# Interface mutations in a minibinder against an Immunity protein 30 domain-containing protein

The target is an Immunity protein 30 domain-containing protein from Thermoactinomycetaceae.

Target sequence: MNCLYSRLKRLLEITESEEYDIDSRNYPLLEKKCEAMIGEIRGYLETSASKDEIEDIIKSYPAIVYLLRVDLAFDLFHQAFMLGSLDKDVIIAFARFIYAYGPDWDEESKRIEEFVAENKLEEAVKIALSVKYD

Starting binder sequence: SEEEYKIFMEMKKAYKEAYKNAKSKEEKKKVYKAVEILRRYFLKAKTDEEREKVKERLIKDLKKIANGEPIPYLQ

All structures and binding outcomes here are computed predictions, with no measurements behind them.

## Trial 1: E36K and Y73W

Binder Glu36, in helix 2, lies against target Arg69 and Val70 and hydrogen-bonds to the Val70 backbone, close to the like-charged Asp71. Binder Tyr73, in a loop, touches target Ile22. Predicted affinity decreases sharply, and the starting design remains the current lead. No reliable binding arrangement emerges, suggesting that any relief of repulsion from Asp71 is outweighed, perhaps by placing lysine beside Arg69.

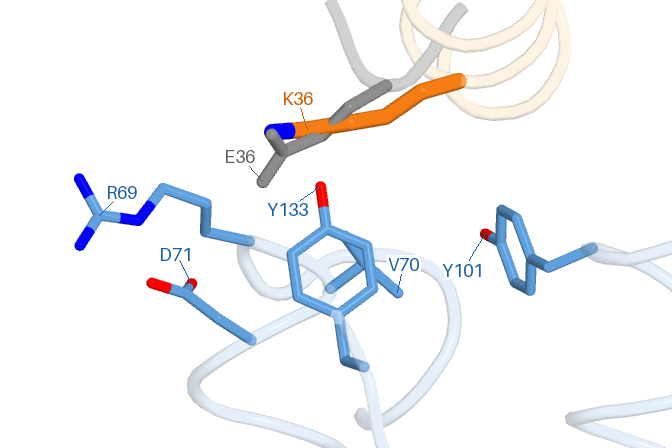
E36K near target Arg69, Val70 and Asp71, with the old side chain gray, the new one orange and target residues blue. Here and below, any dashes link polar atoms that lie close in one sampled model; the text follows the consensus of the predictions, so the two can differ.

## Trial 2: F8M and L43V

Binder Phe8 (helix 1) rests on target Ala100, and binder Leu43 (helix 2) on target Tyr66. The pair is predicted to be tolerated, with essentially no change, and is not adopted. Val43 reaches both Tyr66 and Leu67 of the target, but Met8 finds no lasting partner and binder Ile37 loses its packing against target Ile22. Gains and losses may cancel.

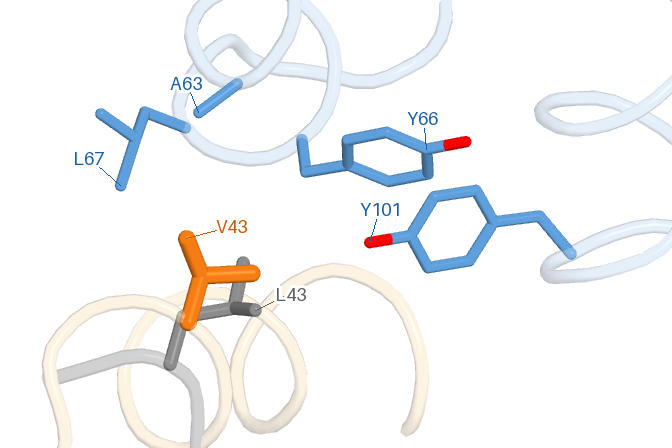
L43V beside target Tyr66 and Leu67.

## Trial 3: R39L and R57H

Binder Arg39 (helix 2) hydrogen-bonds to the target backbone at Ala100 and Tyr101, while binder Arg57 (helix 3) forms a salt bridge with target Asp23. Predicted affinity decreases, so both mutations are dropped. Leu39 retains packing against Tyr101, but His57 only grazes target Ile22. The lost salt bridge is a plausible cause, although several hydrogen bonds also disappear.

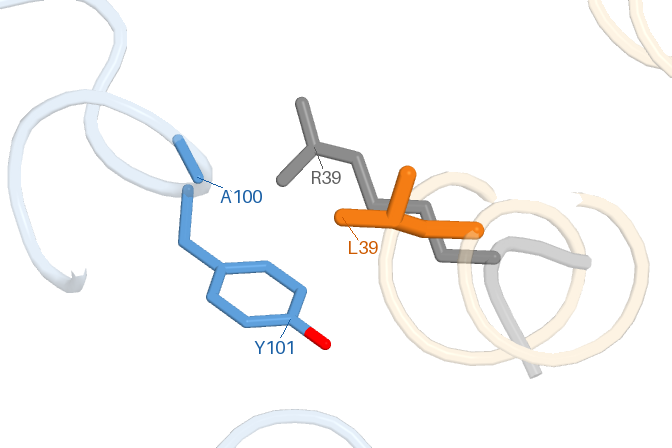
R39L beside target Ala100 and Tyr101.

## Trial 4: K16W and E36Y

Binder Lys16 (helix 1) touches target Pro103 and pairs with Asp106; binder Glu36 meets target Arg69 and Val70. These mutations are predicted to be highly damaging and are discarded. The binder can no longer be placed reliably. Two bulky aromatics may fit poorly here, and tryptophan cannot replace the salt bridge.

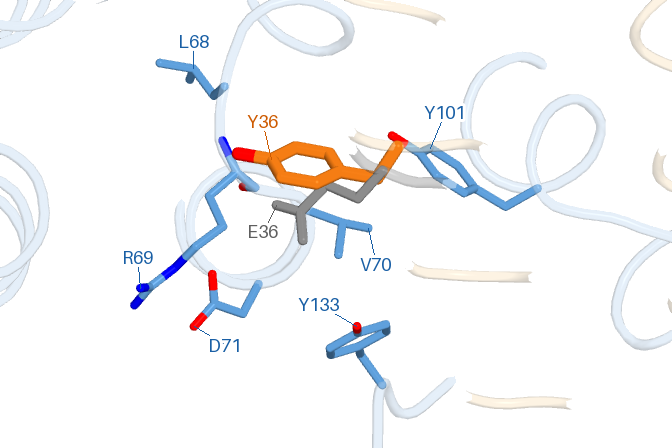
E36Y among target Arg69, Val70, Tyr101 and Tyr133.

## Trial 5: K33V and K44G

In binder helix 2, Lys33 sits near the like-charged target Arg69, and Lys44 hydrogen-bonds to the target Thr15 backbone and touches Glu16. Predicted affinity decreases, leaving the current lead in place. The variant's contacts are uncertain. Glycine removes the Lys44 side chain and may weaken the helix, possibly costing more than removing the repulsion gains.

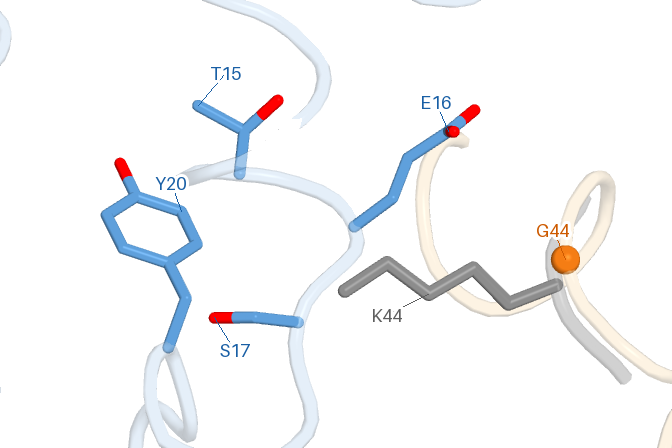
K44G near target Thr15, Glu16, Ser17 and Tyr20.

## Trial 6: F8L and R57Y

Binder Phe8 contacts target Ala100, and binder Arg57 pairs with target Asp23. A large decrease in predicted affinity follows, and neither mutation is kept. No dependable complex is obtained. Tyrosine cannot supply the charge that complements Asp23, though the smaller side chain at binder position 8 may share the blame.

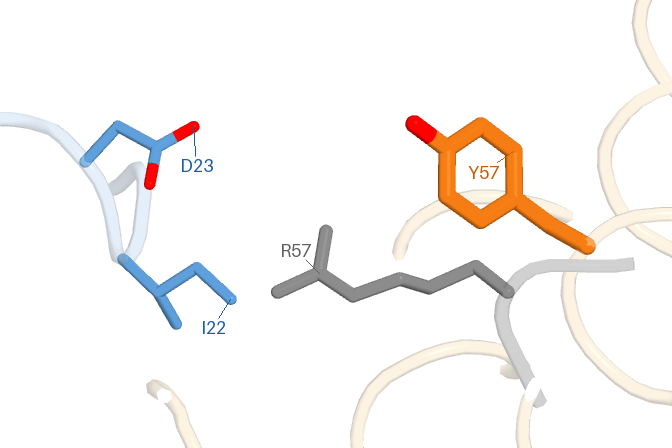
R57Y beside target Ile22 and Asp23.

## Trial 7: R39L and Y41Q

Both binder residues lie in helix 2 and hydrogen-bond to the target backbone, Arg39 at Ala100 and Tyr101, and Tyr41 at Tyr20 and Ile22. The combination is predicted to be advantageous and becomes the current lead. Leu39 packs against Ala100 and Tyr101, while Gln41 keeps the Ile22 bond and adds one to target Asp21. Leucine probably suits the nonpolar patch, and glutamine's amide can both donate and accept bonds along the target loop. Since R39L also appears in trial 3, the accompanying mutation evidently matters.

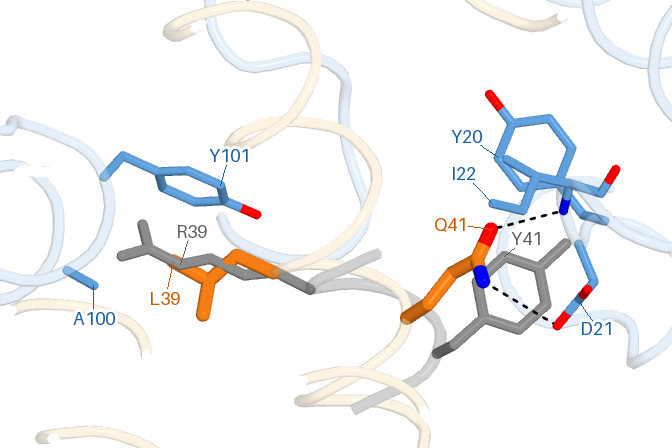
Y41Q and R39L with target Tyr20, Asp21, Ile22, Ala100 and Tyr101.

## Trial 8: Y15F and Q41Y

Binder Tyr15 (helix 1) hydrogen-bonds to the target Ala100 backbone and lies against Tyr101 and Pro103; binder Gln41 bonds to target Asp21 and Ile22. Predicted affinity decreases, and the current lead stands. Phe15 still packs but lacks the hydrogen-bonding hydroxyl, and Tyr41 trades Asp21 for the target Tyr20 backbone. Either polar loss could explain the result.

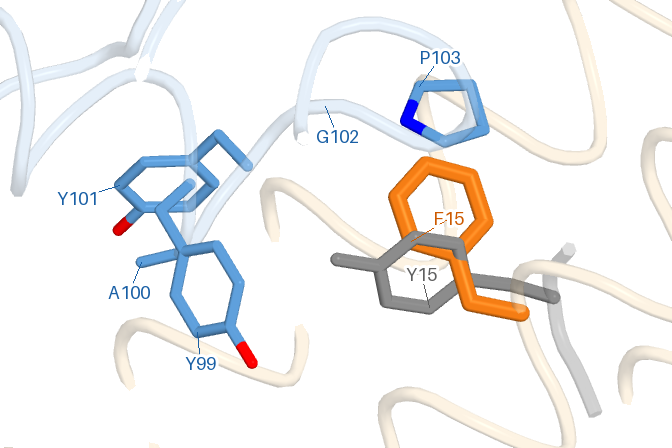
Y15F against target Ala100, Tyr101, Gly102 and Pro103.

## Trial 9: F8I and K12L

In binder helix 1, Phe8 covers target Tyr99 and Ala100, while Lys12 bonds to the target backbone at Tyr99 and Gly102 and forms a salt bridge with Asp106. The pair is predicted to be severely damaging and is rejected. The binding mode is unresolved, but leucine's side chain can make none of lysine's polar interactions, a likely contributor.

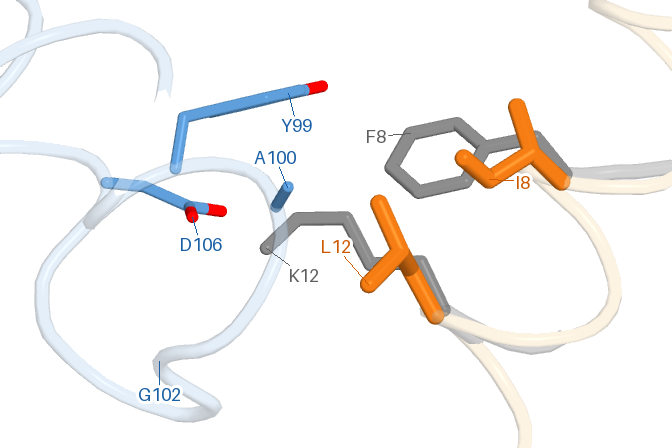
K12L and F8I, laid onto the earlier design's pose, near target Tyr99, Ala100, Gly102 and Asp106.

## Trial 10: K12V and Q41M

Binder Lys12 engages target Tyr99, Gly102 and Asp106, and binder Gln41 engages target Asp21 and Ile22. Predicted affinity decreases steeply, so the current lead is retained. The variant has no trustworthy placement. Nonpolar replacements presumably strip hydrogen bonds from two separate parts of the interface at once.

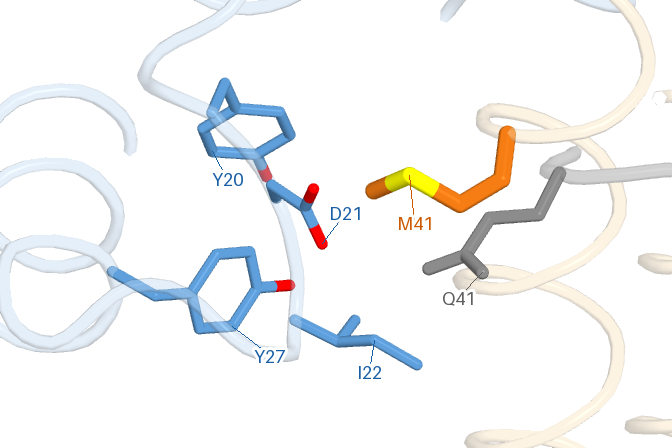
Q41M near target Tyr20, Asp21, Ile22 and Tyr27.

## Trial 11: K44H and Y73V

In the current lead, Lys44 bonds to the target backbone at Thr15, Ser17 and Tyr20, and binder Tyr73 touches target Ile22. Replacing them is predicted to be strongly damaging, and the variant is set aside. New contacts cannot be assigned. Histidine probably lacks the reach and charge to serve that cluster of backbone groups, and valine may fall short of Ile22.

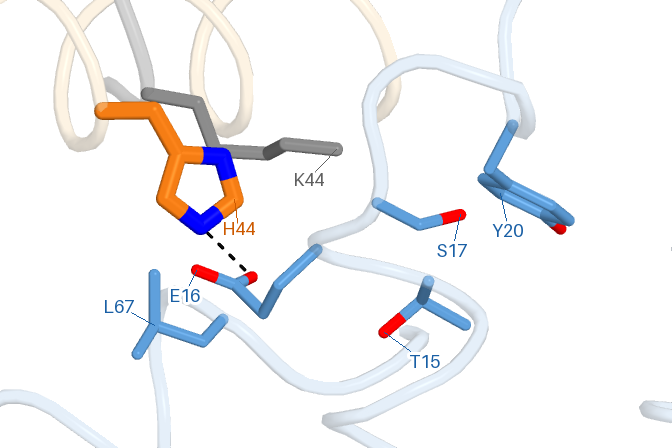
K44H near target Thr15, Glu16, Ser17 and Tyr20.

## Trial 12: Y32K and L43V

In binder helix 2, Tyr32 lies against target Pro103, Trp105 and Tyr133, and Leu43 against target Tyr66. Predicted affinity increases, and both mutations are carried forward. Val43 adds contact with target Leu67, whereas Lys32 merely brushes target Asp134. Binder Tyr15 gains packing against target Gly102, and binder Glu36 against target Tyr101. Removing the ring may let these neighbours settle, but the contacts do not clearly explain the gain, and L43V was part of a neutral pair in trial 2.

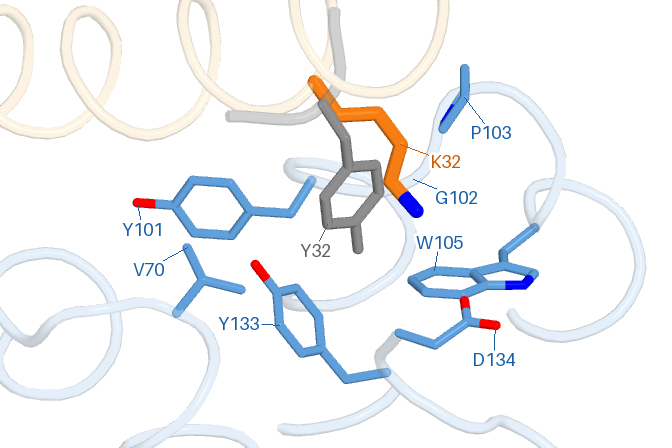
Y32K among target Pro103, Trp105, Tyr133 and Asp134.

## Trial 13: K32G and R57F

Binder Lys32 lightly contacts target Asp134, while binder Arg57 rests on target Ile22 and pairs with Asp23. Predicted affinity decreases greatly, and the current lead is unchanged. Neither new residue holds onto the target, and the hydrogen bonds from binder Glu36 to target Tyr133 and from binder Gln41 to target Asp21 vanish. The missing salt bridge and a helix loosened by glycine may both contribute.

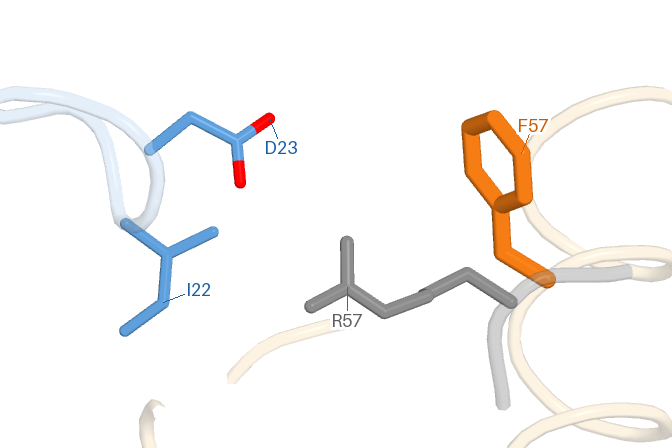
R57F beside target Ile22 and Asp23.

## Trial 14: K16L and I37V

Binder Lys16 forms a salt bridge with target Asp106, and binder Ile37 (helix 2) skims target Ile22 and Tyr27. The mutations are predicted to be damaging and are not retained. Leu16 packs against target Pro103 and Val37 against Ile22, and binder Tyr19 gains a hydrogen bond to target Asp104. These gains apparently cannot offset losing the salt bridge and the bonds from binder Lys12 and Gln41 to target Gly102 and Asp21, respectively.

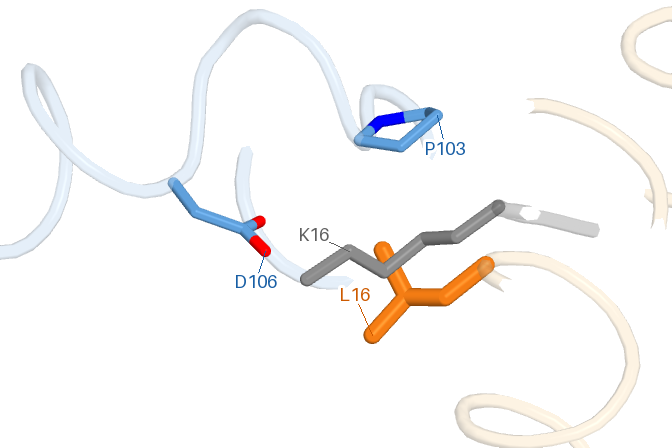
K16L beside target Pro103 and Asp106.

## Trial 15: M9E and K60A

Binder Met9 (helix 1) makes only marginal contact with target Tyr99, and binder Lys60 (helix 3) has no persistent target partner. The pair is predicted to be advantageous and enters the current lead. Glu9 hydrogen-bonds to Tyr99, while Ala60 remains unengaged. The new bond is the simplest explanation, though an indirect effect of alanine on helix stability or net charge is possible.

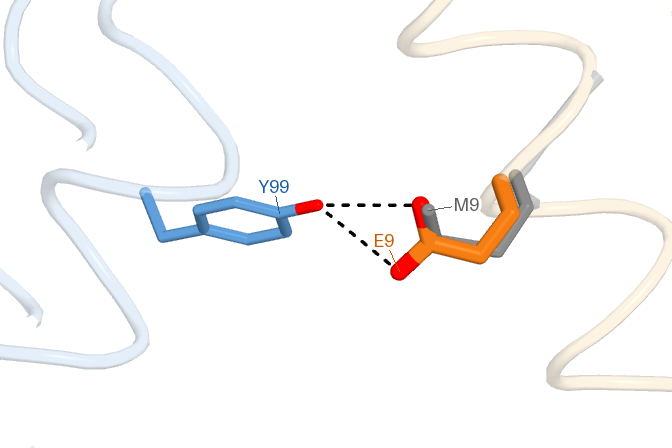
M9E beside target Tyr99.

## Trial 16: F8Y and Q41Y

Binder Phe8 packs against target Tyr99 and Ala100, and binder Gln41 bonds to target Asp21 and Ile22. Predicted affinity decreases sharply, and both mutations are discarded. Tyr8 gains a bond to the Ala100 backbone but leaves Tyr99. Tyr41 again forfeits Asp21, and binder Lys44 loses its contacts with target Glu16 and Ser17. The Ser17 bond also disappears in trial 8, suggesting that tyrosine at binder position 41 disturbs the fit along this loop.

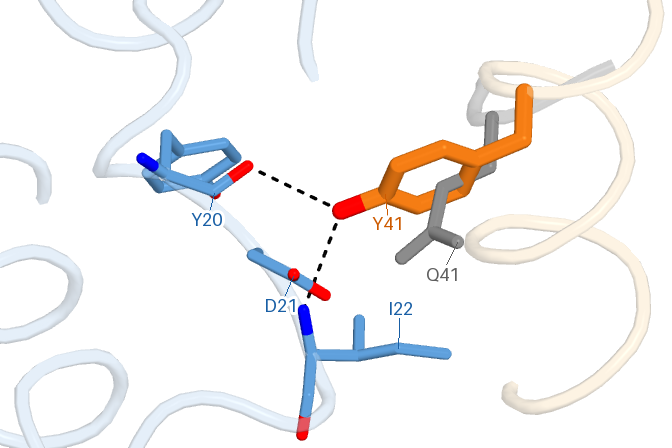
Q41Y beside target Tyr20, Asp21 and Ile22.

## Final design and target preferences

The best design comes from trial 15. It carries M9E, Y32K, R39L, Y41Q, L43V and K60A, and has a confidently modelled interface and much higher predicted affinity than the start.

Final binder sequence: SEEEYKIFEEMKKAYKEAYKNAKSKEEKKKVKKAVEILLRQFVKAKTDEEREKVKERLIADLKKIANGEPIPYLQ

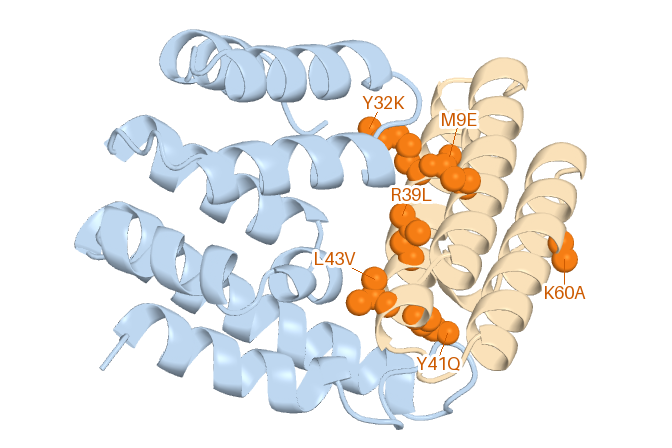
The final complex, with the target pale blue, the binder pale orange and side chains that differ from the start as orange spheres.

The predictions favor a binder that meets the target's acidic side chains and exposed backbone with long, positively charged residues. Binder Lys12 and Lys16 pair with target Asp106, binder Arg57 pairs with target Asp23, and binder Lys44 bonds to the target backbone at Thr15, Ser17 and Tyr20. Hydrogen-bonding side chains complete the polar network: binder Glu9, Tyr15, Glu36, Arg40 and Gln41 engage target Tyr99, Tyr101, Tyr133, Tyr20 and Asp21, respectively. Nonpolar residues suit particular patches, with binder Phe8 and Leu39 around target Ala100, and binder Val43 against target Tyr66 and Leu67.

Because every trial pairs two mutations, preferences at single positions remain inferences. On the binder, the predictions disfavor removing the positive charge at 12, 16, 44 or 57, placing tyrosine or methionine at 41, placing lysine or tyrosine at 36, and introducing glycine into helix 2.